Antibody mutations against L-rhamnose 1-epimerase

The target is L-rhamnose 1-epimerase: MRRVAQVIGLRPGKAAEYRELHRAVPGPVLDRLRRSHIANYSIHLLGDRLFSYFEYHGEDLAADLALMADDPATQEWWRLTAPCQRPVDEAGPGAWWASGEQVFLME

The starting antibody Fv, with heavy (HC) and light (LC) chains each numbered sequentially: VH: QVQLVQSGAEVKKPGASVKVSCKASGYTFTMNFDHWVRQAPGQGLEWMGRIFTPMGFIKYAPRLQDRVTMTRDTSTSTVYMELSSLRSEDTAVYYCARSELILGLEYWGQGTTVTVSS VL: DVVMTQSPLSLPVTLGQPASISCKSSQSLLSSSGNNYLHWFQQRPGQSPRRLIYKASNRASGVPDRFSGSGSGTDFTLKISRVEAEDVGVYYCMQQITGLSTFGQGTRLEIK

All structures and binding effects here are computed rather than measured, so they may be mistaken.

The first step is HC T30L, in CDR-H1, where the threonine rests against target W96. Predicted affinity is essentially unchanged, and the starting design remains the current lead. The leucine finds no lasting partner on the target, which suggests that the threonine's contact contributes little.

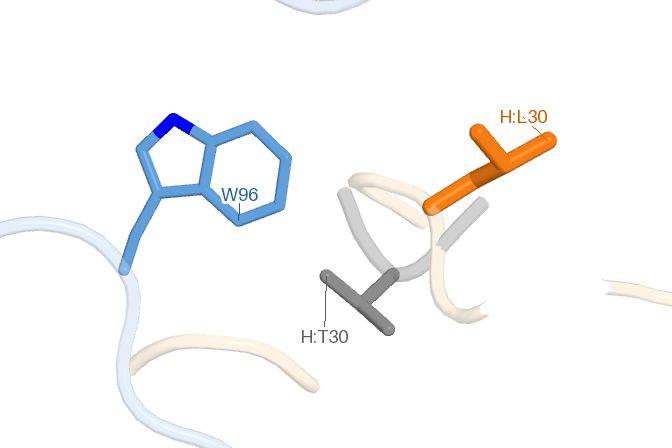
HC T30L beside target W96, with the old side chain in gray, the new one in orange and the target in blue. The close-ups each come from a single predicted structure, whose polar contacts are dashed; the description keeps to bonds found in a majority of the models.

Next, HC K59Y replaces a CDR-H2 lysine that forms a salt bridge with target D70. Predicted affinity decreases sharply, so the lysine stays. The variant cannot be placed reliably on the target, but tyrosine has no positive charge to offer the aspartate, and losing that pairing is the likely cost.

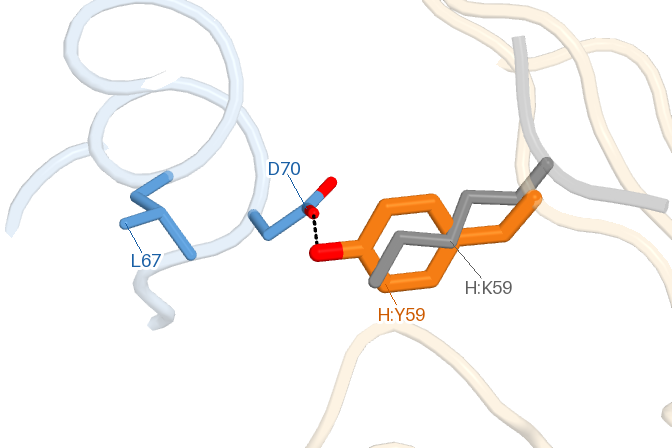
HC K59Y with target L67 and D70.

HC F33H changes a CDR-H1 phenylalanine that lies against target Q75. Predicted affinity holds about level, and the current lead is kept. Histidine only grazes target A69 and Q75, and the hydrogen bond from the HC I102 backbone to Q75 disappears. A smaller, more polar ring seems tolerable despite these losses.

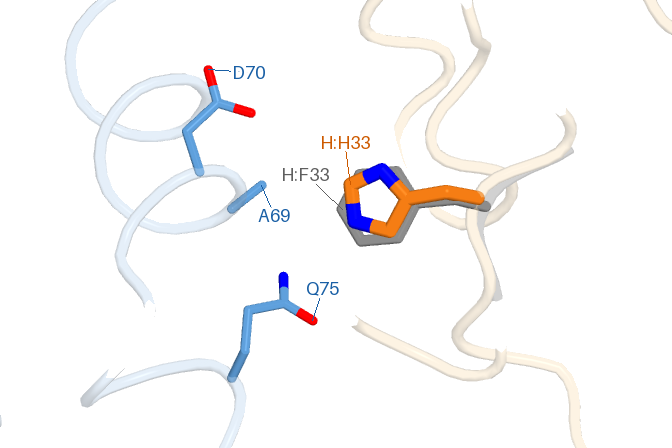
HC F33H near target A69, D70 and Q75.

At the same position, HC F33M swaps the ring beside target Q75 for a flexible chain. There is no appreciable change in predicted affinity, and phenylalanine is retained. Methionine brushes target A69 and Q75, while HC F57 loses touch with A69. Apparently a side chain of reasonable bulk can serve here without being aromatic.

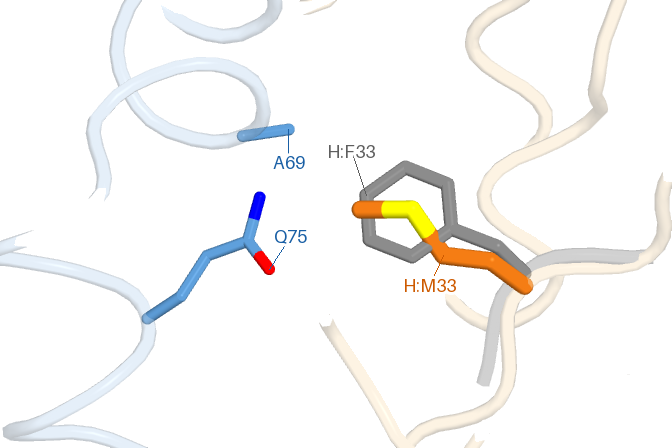
HC F33M near target A69 and Q75.

In CDR-H3, HC I102L alters an isoleucine that sits against target P72 and Q75 and hydrogen-bonds to Q75 through its backbone. The mutation decreases predicted affinity and is dropped. The modelled pose is too uncertain to read contacts from. Since the two residues are isomers, the position of the side-chain branch probably matters.

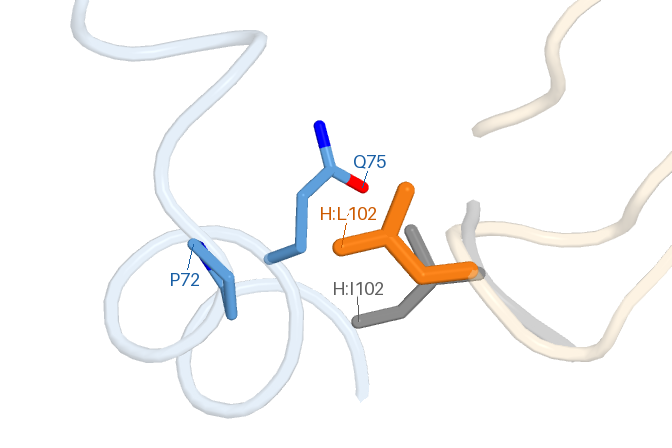
HC I102L with target P72 and Q75.

HC L101W enlarges the neighboring leucine, which nestles among target Q75, W78 and R79. The result is a large decrease in predicted affinity, and the current lead stands. No dependable pose emerges, though tryptophan may simply be too big for this spot on the target helix.

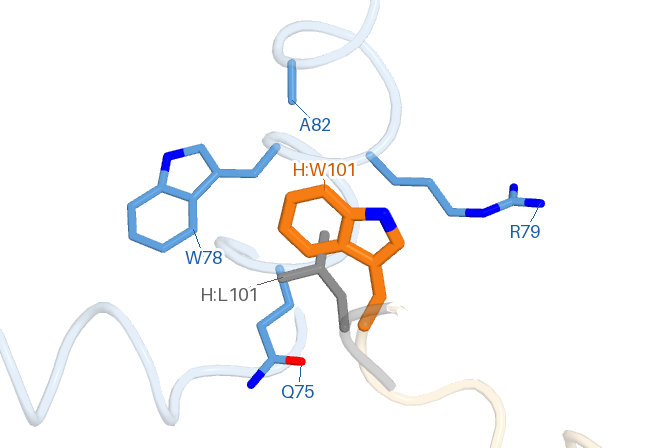
HC L101W among target Q75, W78, R79 and A82.

HC L101E puts an acid in place of that same leucine, next to target Q75, W78 and the positively charged R79. Predicted affinity decreases steeply, and leucine stays. The pose is again uncertain. Plausibly, any attraction to the arginine cannot repay the loss of nonpolar contact and the cost of partly burying a charge.

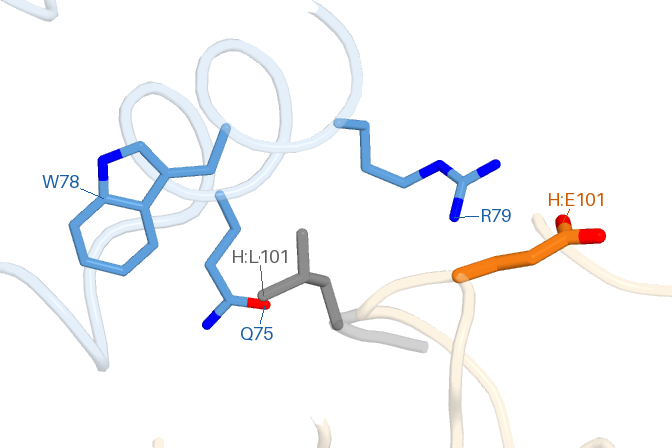
HC L101E laid onto the current lead's pose, with target Q75, W78 and R79.

Back in CDR-H1, HC F29E replaces a phenylalanine that leans on target A82 and P83. Predicted affinity increases greatly, and this variant becomes the current lead. The glutamate makes a salt bridge and a backbone hydrogen bond with R11, in a target loop. Elsewhere, HC F57 trades target A69 for A62, HC E100 settles against target R79, and LC S31 gains a hydrogen bond to target E76. The new charge pair is the likeliest source of the gain.

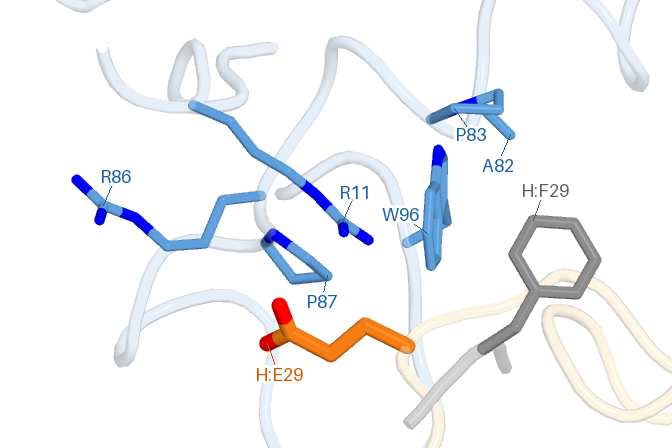
HC F29E with target residues including R11, A82 and P83.

HC E29S then exchanges the glutamate paired with target R11 for a small, neutral residue. Predicted affinity decreases, so glutamate is carried forward. Serine only skims target A82 and P83, and HC E100 loses its packing and salt bridge with target R79. HC Y27 picks up a hydrogen bond to R11, but this appears to be a poor substitute for a complementary charge.

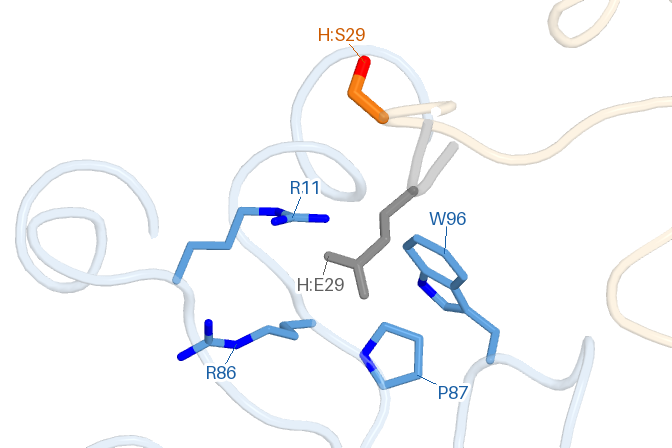
HC E29S with target R11, R86, P87 and W96.

The next step, HC E100W, changes the CDR-H3 glutamate that lies along target R79 and forms a salt bridge with it. A decrease in predicted affinity leaves the current lead in place. Tryptophan covers target R79 and P83, while target R11 gains a hydrogen bond with HC Y27 and loses its backbone hydrogen bond with HC E29. The added surface probably fails to offset the lost charge and the disturbance to CDR-H1.

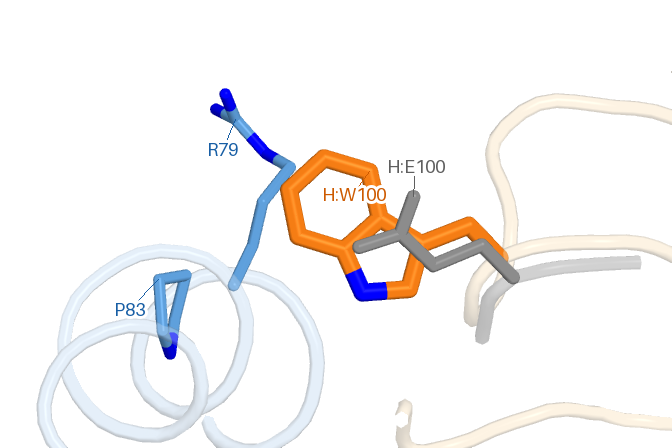
HC E100W beside target R79 and P83.

HC L101Q brings a neutral, polar side chain to the leucine's place among target Q75, W78 and R79. Predicted affinity decreases, and the mutation is set aside. Glutamine keeps only the R79 contact. LC K55 gains a salt bridge to target E76, but HC E100 lets go of R79 and HC F57 of target A62. Together with tryptophan and glutamate, this suggests that the site needs both moderate size and nonpolar character.

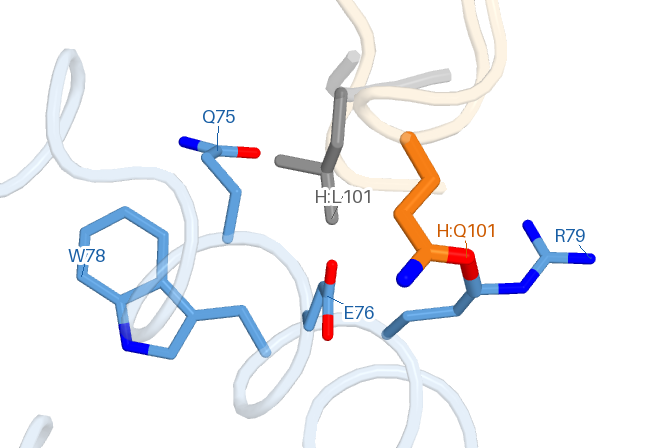
HC L101Q among target Q75, E76, W78 and R79.

HC F52Y adds a hydroxyl to a CDR-H2 ring that presses against target A69 and W78. Predicted affinity decreases sharply, and phenylalanine is kept. Tyrosine touches the same residues, so the contacts do not explain the result. One possibility is that the hydroxyl is shut away from water without a hydrogen-bond partner.

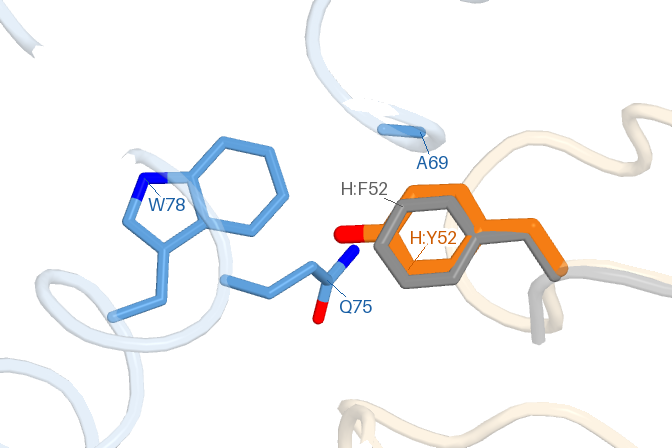
HC F52Y with target A69, Q75 and W78.

In CDR-L3, LC I97V shortens an isoleucine in faint contact with target D70 and P72. Predicted affinity stays about the same, as does the choice of lead. Valine makes equally faint contact, as might be expected at the edge of an interface. Framework residue HC T74 loses its hydrogen bond to the backbone of target P93, at no evident cost.

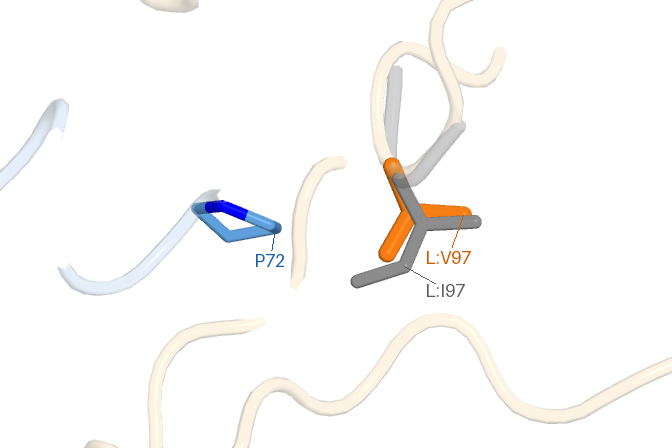
LC I97V near target P72.

HC P54L replaces a CDR-H2 proline that just reaches the target loop at G94, A95 and W96. This brings a large decrease in predicted affinity, so proline remains. Leucine does lie against W96, and HC F57 moves from target A62 back to A69. However, HC M55 leaves target L65, and HC E29 loses its backbone hydrogen bond with target R11. Proline may matter chiefly for holding its own loop in shape.

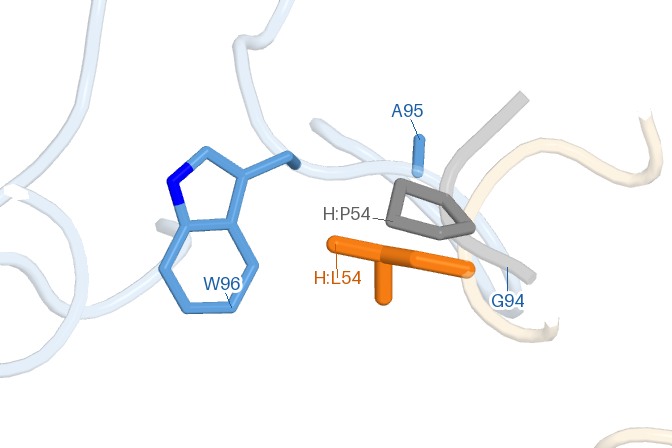
HC P54L beside target G94, A95 and W96.

HC L103V trims a CDR-H3 leucine that rests on target R79. Predicted affinity increases, making this the current lead. Valine still meets R79, while HC E100 exchanges its packing and salt bridge there for a backbone hydrogen bond. Target E76 gains contact with HC I102 and a salt bridge with LC K55, but loses its hydrogen bond to LC S31. The smaller side chain may let the neighboring loops fit more closely around E76.

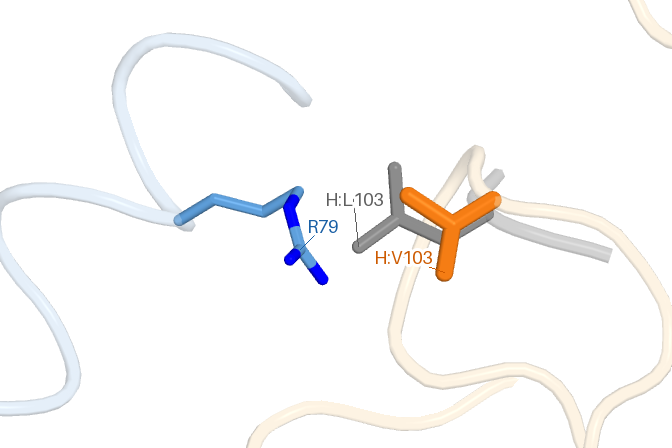
HC L103V beside target R79.

In CDR-L1, LC S31D changes a serine that now has no persistent contact with the target. The mutation increases predicted affinity and joins the current lead. Aspartate only brushes target P72 and A73, so direct contacts explain little. Those residues lie near the start of a helix, where a negative charge is often favorable, which could account for the gain.

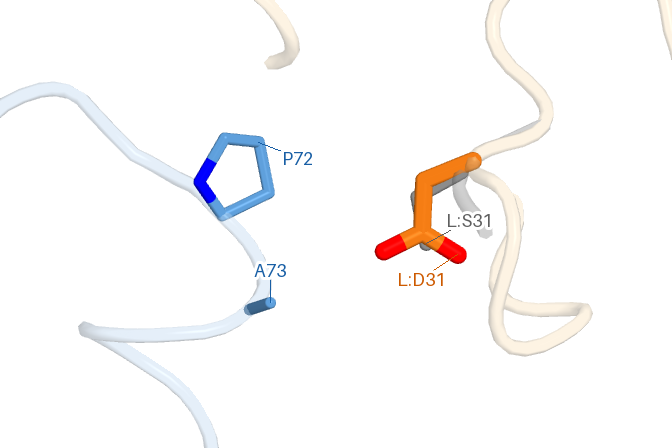
LC S31D near target P72 and A73.

LC I97L reshapes the CDR-L3 isoleucine, which at this point only grazes target P72. Predicted affinity hardly moves, and isoleucine is retained. Leucine makes the same glancing contact. As with valine, this peripheral position seems indifferent to small changes among aliphatic side chains.

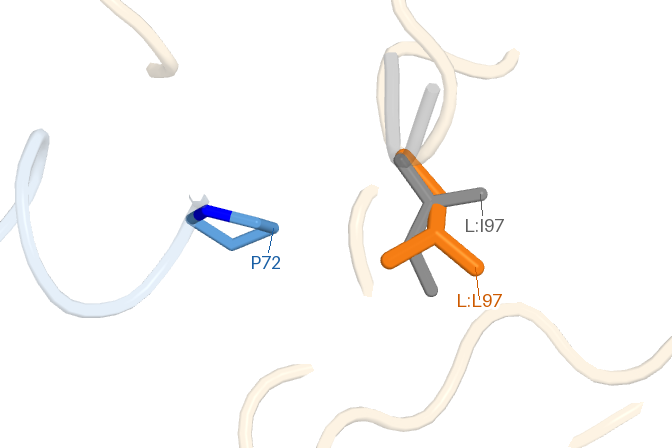
LC I97L near target P72.

HC F33N puts a small amide in place of the phenylalanine lying against target Q75. Predicted affinity decreases greatly, and the current lead is unchanged. Asparagine hydrogen-bonds to Q75, but the pose shifts. HC F52 now meets Q75, HC P54 meets target W96, and HC M55 moves from target L65 to W78. HC F57 loses target A62, and HC E29 its backbone hydrogen bond with target R11. Histidine and methionine are tolerated, albeit in the starting design, so asparagine may lack the bulk to support the original arrangement.

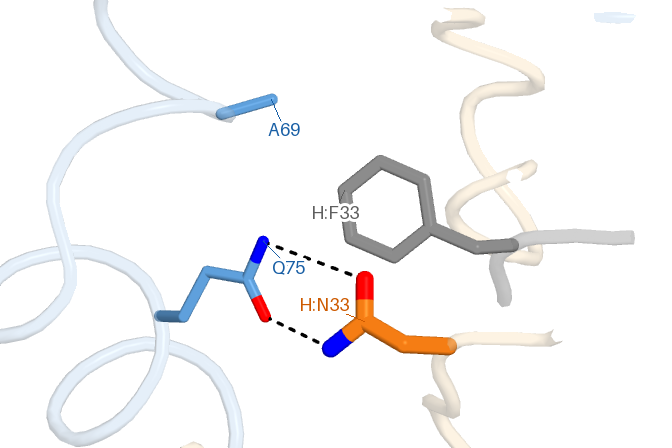
HC F33N near target A69 and Q75.

The best design overall is HC F29E + HC L103V + LC S31D, with a large increase in predicted affinity over the start and a confidently modelled interface: VH: QVQLVQSGAEVKKPGASVKVSCKASGYTETMNFDHWVRQAPGQGLEWMGRIFTPMGFIKYAPRLQDRVTMTRDTSTSTVYMELSSLRSEDTAVYYCARSELIVGLEYWGQGTTVTVSS VL: DVVMTQSPLSLPVTLGQPASISCKSSQSLLDSSGNNYLHWFQQRPGQSPRRLIYKASNRASGVPDRFSGSGSGTDFTLKISRVEAEDVGVYYCMQQITGLSTFGQGTRLEIK

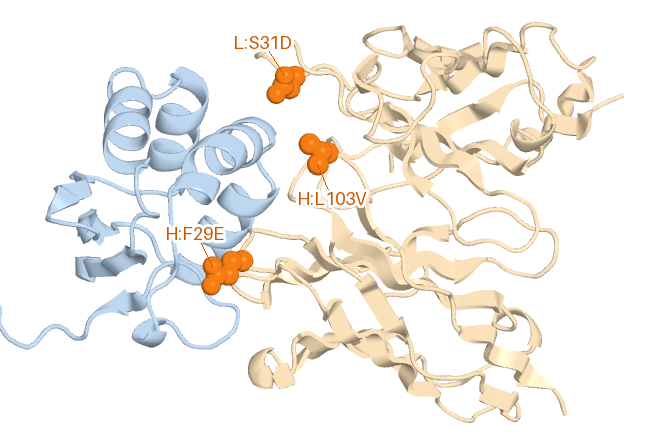
The whole final complex, with the target in pale blue, the binder in pale orange and the side chains that differ from the start as orange spheres.

For this target, the predictions favor closely fitted nonpolar side chains along the helical surface from A62 to A82. In CDR-H3, that means leucine at HC 101 against target Q75, W78 and R79, isoleucine at HC 102 against target P72, Q75 and E76, and a compact valine at HC 103. HC F52 and HC M31 also meet target W78, while HC M55 and HC F57 cover target L65. HC 33 appears to need some bulk, and HC 54 does better with proline than leucine.

Around this core, the predictions favor complementary charges: glutamate at HC 29 for target R11, HC R50 and HC K59 for target D70, and LC K55 for target E76, which also hydrogen-bonds to LC Y37. Acids are preferred at HC 100 and LC 31, whereas HC 30 and LC 97 tolerate the substitutions tried. The modelled results argue against removing the charge at HC 29 or HC 59, placing polar or oversized residues at HC 101, adding a hydroxyl at HC 52, or shrinking HC 33 to asparagine.